Side-chain substitutions in a minibinder against CheX

A binding site built largely from β-strands poses a twofold chemical problem: exposed backbone groups need hydrogen-bond partners, while the nonpolar side chains beside them need shelter from water. Here the site belongs to the bacterial chemotaxis protein CheX, and the binder is a 64-residue miniprotein. All structures and binding effects described are computed, not measured.

Target sequence: MELSNTSTLDFTKLFARATRDVIQDTTGQQIEVSKSAMSISGIQMIGEIGTFVSFKGDYSGIMVLNFEGAAALEIVVNSLIKMGLPEEDTPKHHSSDEVIGSMGELANQVVGRCRSLVEEKFDLSASAHIPSVVPIGVPIALTMATRNPAQLECVRVSFSTEKRNRFYMELALEPMLLSPLNV

Starting binder sequence: MSNAEAFRIASENPALRALMERFIAGLPGIDITVERTDEGLLVANVYDRDTGASLRVRELPRRR

Folding the sequences together gives this model.
Amino acid sequence: MELSNTSTLDFTKLFARATRDVIQDTTGQQIEVSKSAMSISGIQMIGEIGTFVSFKGDYSGIMVLNFEGAAALEIVVNSLIKMGLPEEDTPKHHSSDEVIGSMGELANQVVGRCRSLVEEKFDLSASAHIPSVVPIGVPIALTMATRNPAQLECVRVSFSTEKRNRFYMELALEPMLLSPLNV
Amino acid sequence: MSNAEAFRIASENPALRALMERFIAGLPGIDITVERTDEGLLVANVYDRDTGASLRVRELPRRR
Repeated sequence: MELSNTSTLDFTKLFARATRDVIQDTTGQQIEVSKSAMSISGIQMIGEIGTFVSFKGDYSGIMVLNFEGAAALEIVVNSLIKMGLPEEDTPKHHSSDEVIGSMGELANQVVGRCRSLVEEKFDLSASAHIPSVVPIGVPIALTMATRNPAQLECVRVSFSTEKRNRFYMELALEPMLLSPLNV
Repeated sequence: MSNAEAFRIASENPALRALMERFIAGLPGIDITVERTDEGLLVANVYDRDTGASLRVRELPRRR
């Protein structure tokens, strides 16, 4: 029996919502999300700062948040100002350790929200490691395969900040069997 | 190629190395290769013998 690809789109909607909501909550700014996800052949890390995490359990795969440097800086600065830091004390460059550290905390919150939404809506759970955050120097492409010959389903969702800086969520999931449906 | 040598070469690209490390965390039966193409781009392959899962990470040419 083949599963439909609707489970990937369902996860994508929840993960995109989690990403938007966490960033809006932490910064107080509005984040615009593209109306549709783009099917992609594989994950690419081509911005200036990437975060990634893998999931294993009832669902398995990898999520990447891939930021223009300006987007990462804007998000971190706004989150710090919202917490009460004076603007003159905020970081000035996306490459600073403070931006990298704050992006790690942000990614962890996004992952937690994603897992919670999936558990609430689908009664599925998976473990995730603490997100890795890296500056992206030379762009890279990622291809994963599983024991079964079916390839991972990969999608990208685009986001824009208030200043129109861009970031992307890329998601690669193993196809899933839907336990309660039987068909 | 030993896994230690593969990671040493992969350290030239921190994002590539970090993906490899997360993919293989806690998996003792992993085969790793890291090679450089004729164009000088790194290609890493990680294969888990027990599950059959694999990861390929490759550098992309610079965009213009």

In the starting model, the binder's third strand pairs with a target strand, joining the backbones of Ser54, Arg56 and Arg58 to target Ala145, Thr143 and Ala141. The binder's second helix lies over target Met45, Phe52 and Val134. Each trial modifies the running best, initially this design, and is compared with it.

Trial 1 puts aspartate in place of Leu60, and predicted affinity decreases. In the loop after the third strand, the leucine rests against target Gln44, Pro139, Ile140 and Ala141 and forms a backbone hydrogen bond with Pro139. The variant cannot be placed reliably on the target, but a short, charged side chain is probably ill suited to this largely nonpolar patch.

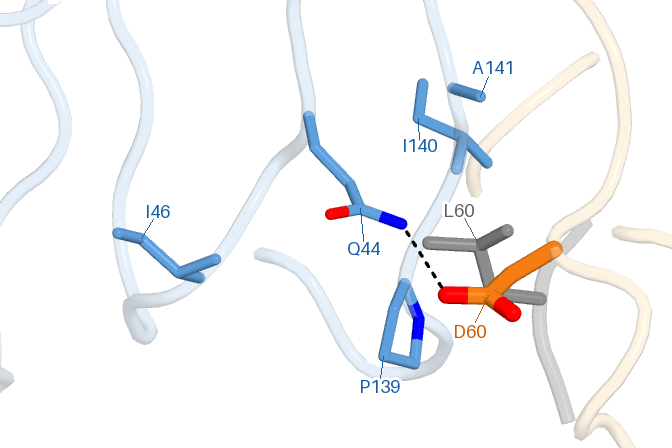
Aspartate in place of Leu60 near target Gln44, Pro139, Ile140 and Ala141, with the old side chain gray, the new one orange and target residues blue. Here and below, any dashes link polar atoms that lie close in one sampled model; the text counts only contacts that most of the models share.

Trial 2 combines glutamine in place of Leu19, glycine in place of Arg22 and leucine in place of Val57, and the modelled interface deteriorates. On the helix, Leu19 originally covers target Met45 and Phe52, while Arg22 lies against Phe52 and His129 and hydrogen-bonds to Ser132 and the Ile130 backbone. On the strand, Val57 meets target Ile140. The new contacts are uncertain. Reduced nonpolar cover and a helix loosened by glycine are plausible causes that this trial cannot separate.

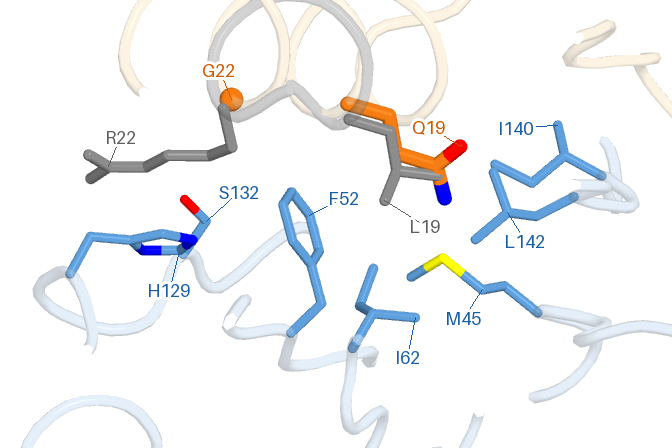
Glutamine in place of Leu19 and glycine in place of Arg22, overlaid on the earlier pose near target Met45, Phe52, His129 and Ser132.

With isoleucine in place of both Arg22 and Ser54, and leucine in place of Val57, trial 3 leaves predicted affinity about the same. Ile22 still touches target Phe52 and His129 but lacks the arginine's hydrogen bonds. Ile54 preserves the backbone pairing, and Leu57 moves from target Ile140 to Leu142. Elsewhere, binder Phe23 exchanges target Met144 for Ile62 and Leu142, and binder Arg62 bonds to the target Gly137 backbone. These changes may be individually minor or may cancel, and none is kept.

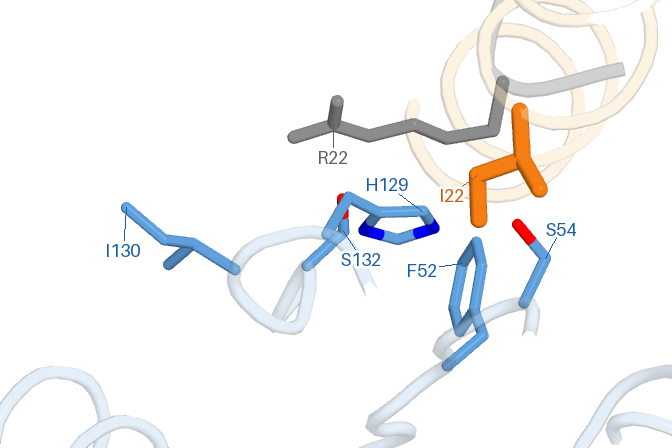
Isoleucine in place of Arg22, with target Phe52, His129, Ile130 and Ser132.

Trial 4 introduces valine in place of Pro14, serine in place of Leu16 and valine in place of Leu55, a set predicted to destabilize the complex greatly. Helix residues Pro14 and Leu16 only graze target Val134 and Ile140, respectively, whereas strand residue Leu55 sits against target Leu142 and Met144. No dependable arrangement emerges for the variant. Smaller side chains at positions 16 and 55 may leave nonpolar space unfilled, though no single substitution can be blamed.

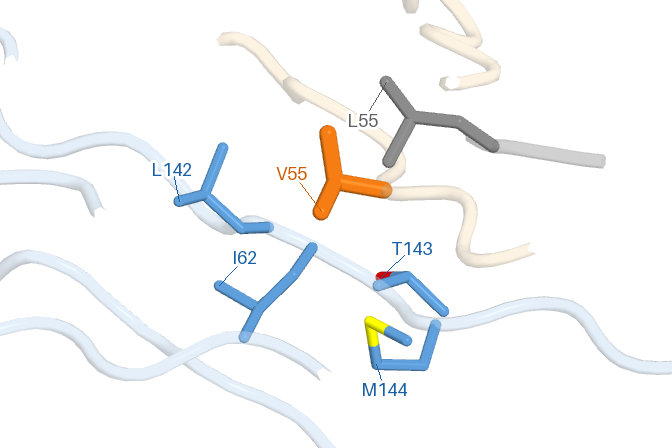
Valine in place of Leu55, with target Ile62, Leu142 and Met144.

In trial 5, with phenylalanine in place of both Ala18 and Leu55 and tryptophan in place of Arg58, predicted affinity decreases. Beforehand, helix residue Ala18 touches target Phe52, Leu55 touches Leu142 and Met144, and Arg58 lies against its pairing partner, Ala141. The variant's binding geometry is unresolved. Together, the aromatic rings may crowd surfaces that already meet.

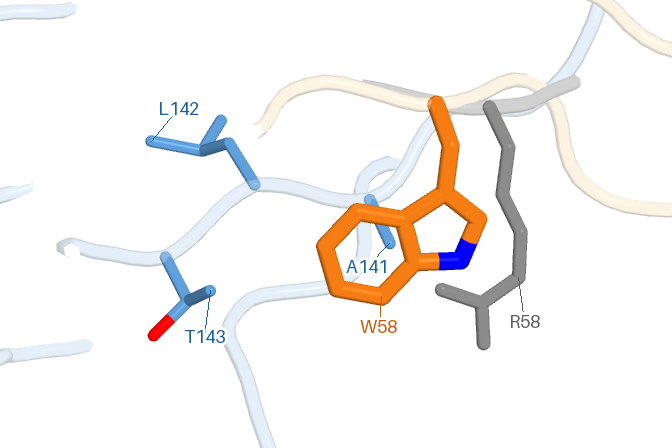
Tryptophan in place of Arg58, with target Ala141, Leu142 and Thr143.

Trial 6 has arginine in place of Asp50 and threonine in place of Ser54, and predicted affinity is essentially unchanged. Loop position 50 loses a glancing contact with target Arg147, while Thr54 retains the backbone bond to Ala145. The binder shifts, bringing its Ala15 onto target Ile140, its Val57 onto Leu142 and its Arg22 into a hydrogen bond with His129, but drawing its Phe23 off Met144. The starting design remains the running best.

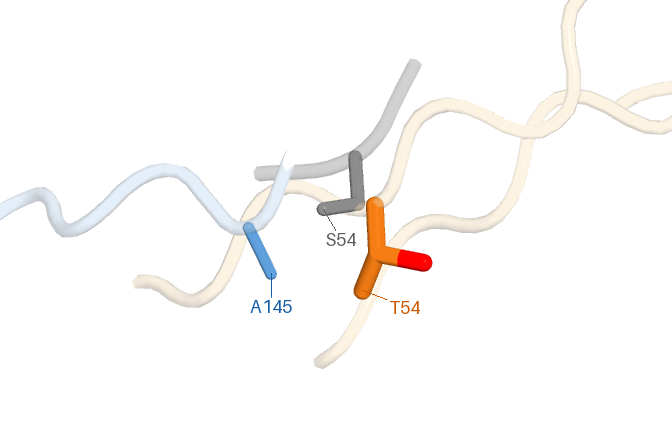
Threonine in place of Ser54, beside target Ala145.

Methionine in place of Glu59, in trial 7, is predicted to destabilize the complex. The glutamate ends the third strand and leans on target Val138. A nonpolar replacement might seem suitable there, but the variant has no trustworthy placement, and the original contact does not explain the loss.

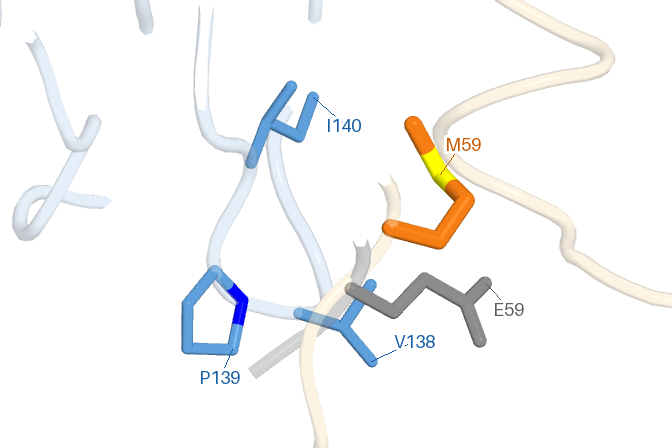
Methionine in place of Glu59, with target Val138, Pro139 and Ile140.

Trial 8 puts aspartate in place of Asn13, and predicted affinity decreases sharply. The asparagine, in the loop before the second helix, only brushes target Val138 and Ile140, and the aspartate's contacts cannot be established. The two residues are nearly the same shape, so the likely cost lies in bringing a charge near nonpolar groups or in losing the amide's hydrogen-bond donor.

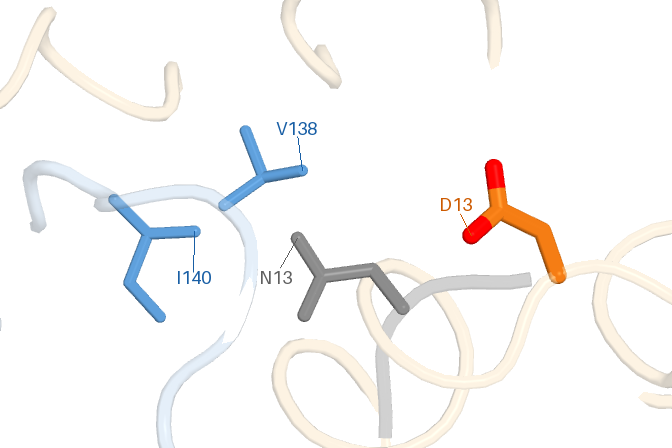
Aspartate in place of Asn13, overlaid on the earlier pose near target Val138 and Ile140.

Lysine in place of Arg22 makes little difference to predicted affinity in trial 9's simple sense of a swap only when considered later; trial 9 itself is described first.

Correction of order aside, trial 9 combines tyrosine in place of Ser54, phenylalanine in place of Leu55 and glutamate in place of Leu60, and the modelled interface deteriorates. The original residues supply, respectively, backbone pairing with target Ala145, cover for Leu142 and Met144, and contact with the patch around Pro139. Their replacements cannot be located with confidence. A carboxylate at position 60 is suspect, given trial 1, but the aromatic residues may also contribute.

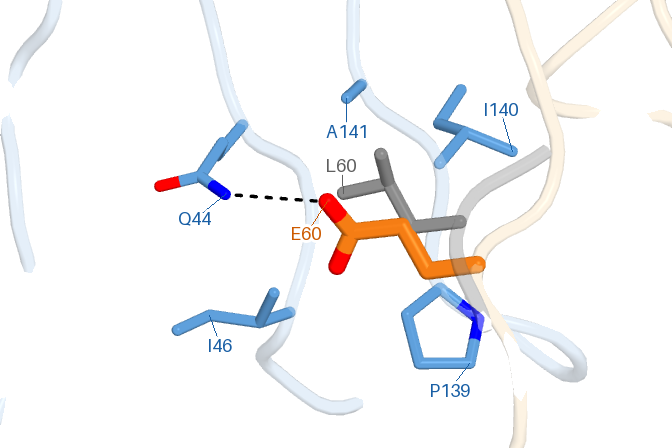
Glutamate in place of Leu60, with target Gln44, Pro139, Ile140 and Ala141.

Trial 10 tests lysine in place of Arg22, and predicted affinity holds steady. Lysine still lies along target Phe52 and His129 but forms no hydrogen bond to Ile130 or Ser132. As in trial 3, the arginine's bonds appear to offer little net benefit, perhaps because ordering a long, flexible side chain is costly. Arginine is retained.

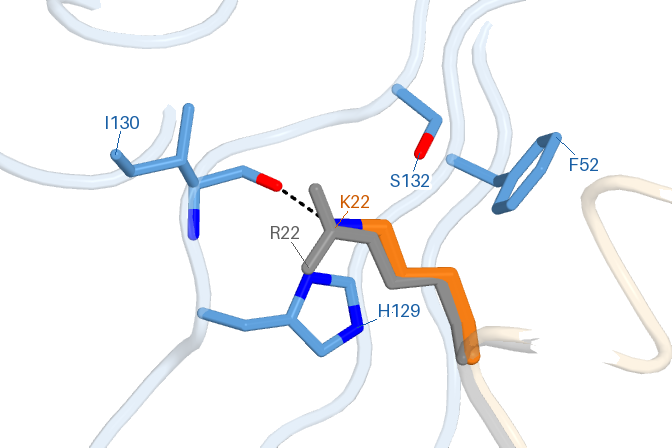
Lysine in place of Arg22, with target Phe52, His129, Ile130 and Ser132.

With methionine in place of Leu16 in trial 11, predicted affinity increases greatly. Both side chains make only marginal contact with target Ile140, although neighbouring binder Ala15 moves from target Val134 to Ile140. Direct contacts do not account for so large a gain; the unbranched methionine may let the helix settle more favorably. This variant becomes the running best.

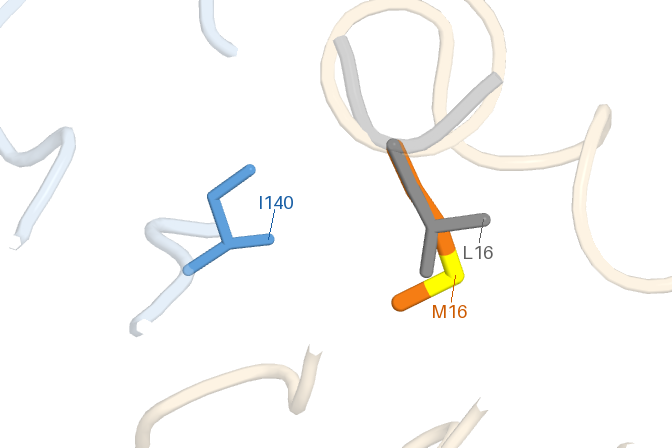
Methionine in place of Leu16, near target Ile140.

Trial 12, with lysine in place of Asp50, is predicted to destabilize the complex. In the running best, the Asp50 backbone hydrogen-bonds to target Arg147, whereas Lys50 makes no persistent target contact. Reversing the charge near that arginine may disturb the loop. Any such penalty depends on context, since trial 6 tolerates a positive residue here in a design that lacks the bond to begin with.

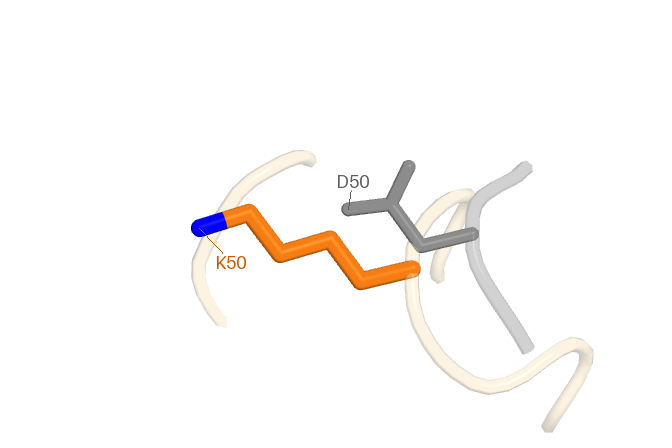
Lysine in place of Asp50, with no target residue near enough to be drawn.

Trial 13 pairs valine in place of Leu19 with lysine in place of Asp50, and the modelled interface improves. Val19 keeps the leucine's contacts with target Phe52 and Leu142 but gives up Met45, and Lys50 again has no lasting partner. Because lysine alone is unfavorable, the gain can be assigned to valine, whose smaller size may seat the helix better. Both substitutions are carried forward.

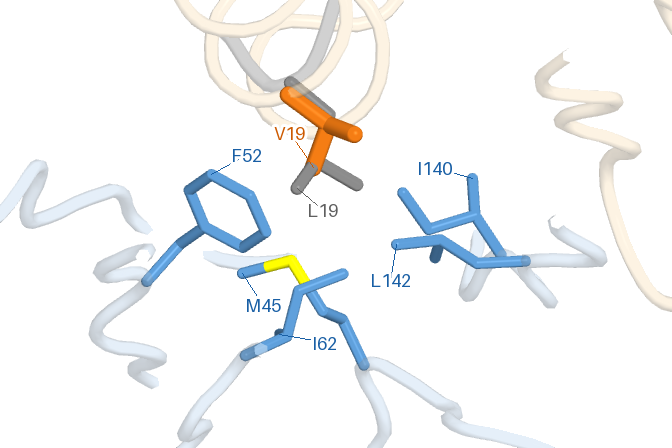
Valine in place of Leu19, with target Met45, Phe52 and Leu142.

Trial 14 introduces asparagine in place of Arg22, glutamine in place of Tyr47 and tyrosine in place of Thr51, and predicted affinity increases. At this stage Arg22 touches target Phe52 and His129 and hydrogen-bonds to the latter. Asn22 stays on Phe52 and bonds instead to target Ser132 and the backbones of target Ser54 and Ile130. Loop position 51 goes from a faint contact with target Arg147 to a backbone hydrogen bond, while position 47, on the second strand, has no regular target contact in either form. Binder Ala18 gains a backbone bond to target Ser132 and contact with Val134, and binder Val19 reaches Met45. Meanwhile, binder Ala15 leaves target Met45 and Ile140, and binder Leu55 leaves Leu142. All three substitutions are kept, and their separate contributions are unknown.

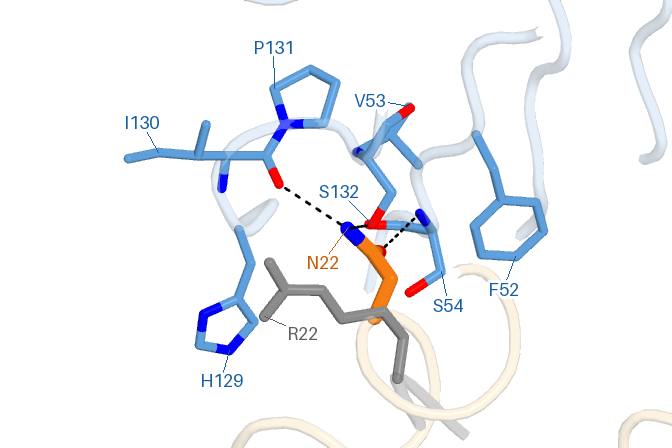
Asparagine in place of Arg22, with target Phe52, Ser54, Ile130 and Ser132.

In trial 15, with phenylalanine in place of Asn22, the modelled interface deteriorates markedly. The ring contacts target Phe52, Ser54 and His129 but cannot reproduce the amide's hydrogen bonds. Backbone bonds from binder Ala18 to target Ser132 and from binder Ala25 to target His129 also disappear, despite added packing at binder positions 15, 55 and 58. The bulky ring probably displaces a close polar fit that the short amide permits. Asparagine stays.

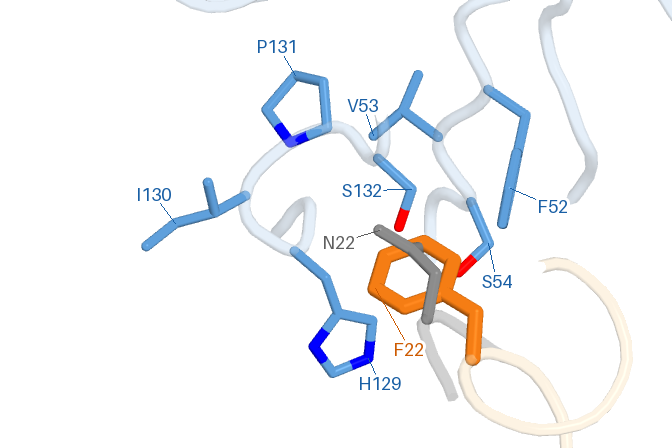
Phenylalanine in place of Asn22, with target Phe52, Ser54, His129, Ile130 and Ser132.

The best design overall is that of trial 14, with far higher predicted affinity than the start. It carries the substituted residues Met16, Val19, Asn22, Gln47, Lys50 and Tyr51.

Final binder sequence: MSNAEAFRIASENPAMRAVMENFIAGLPGIDITVERTDEGLLVANVQDRKYGASLRVRELPRRR

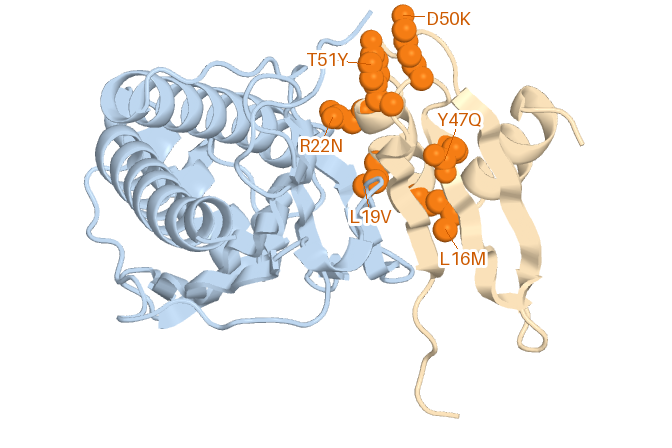
The final complex, with the target pale blue, the binder pale orange and side chains that differ from the start as orange spheres.

Against CheX, the predictions favor a binder strand whose backbone at positions 54, 56 and 58 pairs with target Ala145, Thr143 and Ala141, with some freedom of side chain at 54. Aliphatic residues at binder positions 55, 57 and 60 cover target Met144, Leu142 and Ile140, and the loop backbone at 50 and 51 engages target Arg147. On the helix, the models favor flexible methionine at 16, compact valine at 19 over target Phe52, and a short amide at 22 facing target Ser132 and nearby backbone groups. They also favor retaining binder Glu59 and Asn13, the latter bonding to the target Val138 backbone in the final model. They argue against carboxylates at 13 and 60, phenylalanine at 22 and methionine at 59. Less certainly, since these occur only in combinations, they disfavor valine or phenylalanine at 55 and added aromatic bulk at 18 and 58.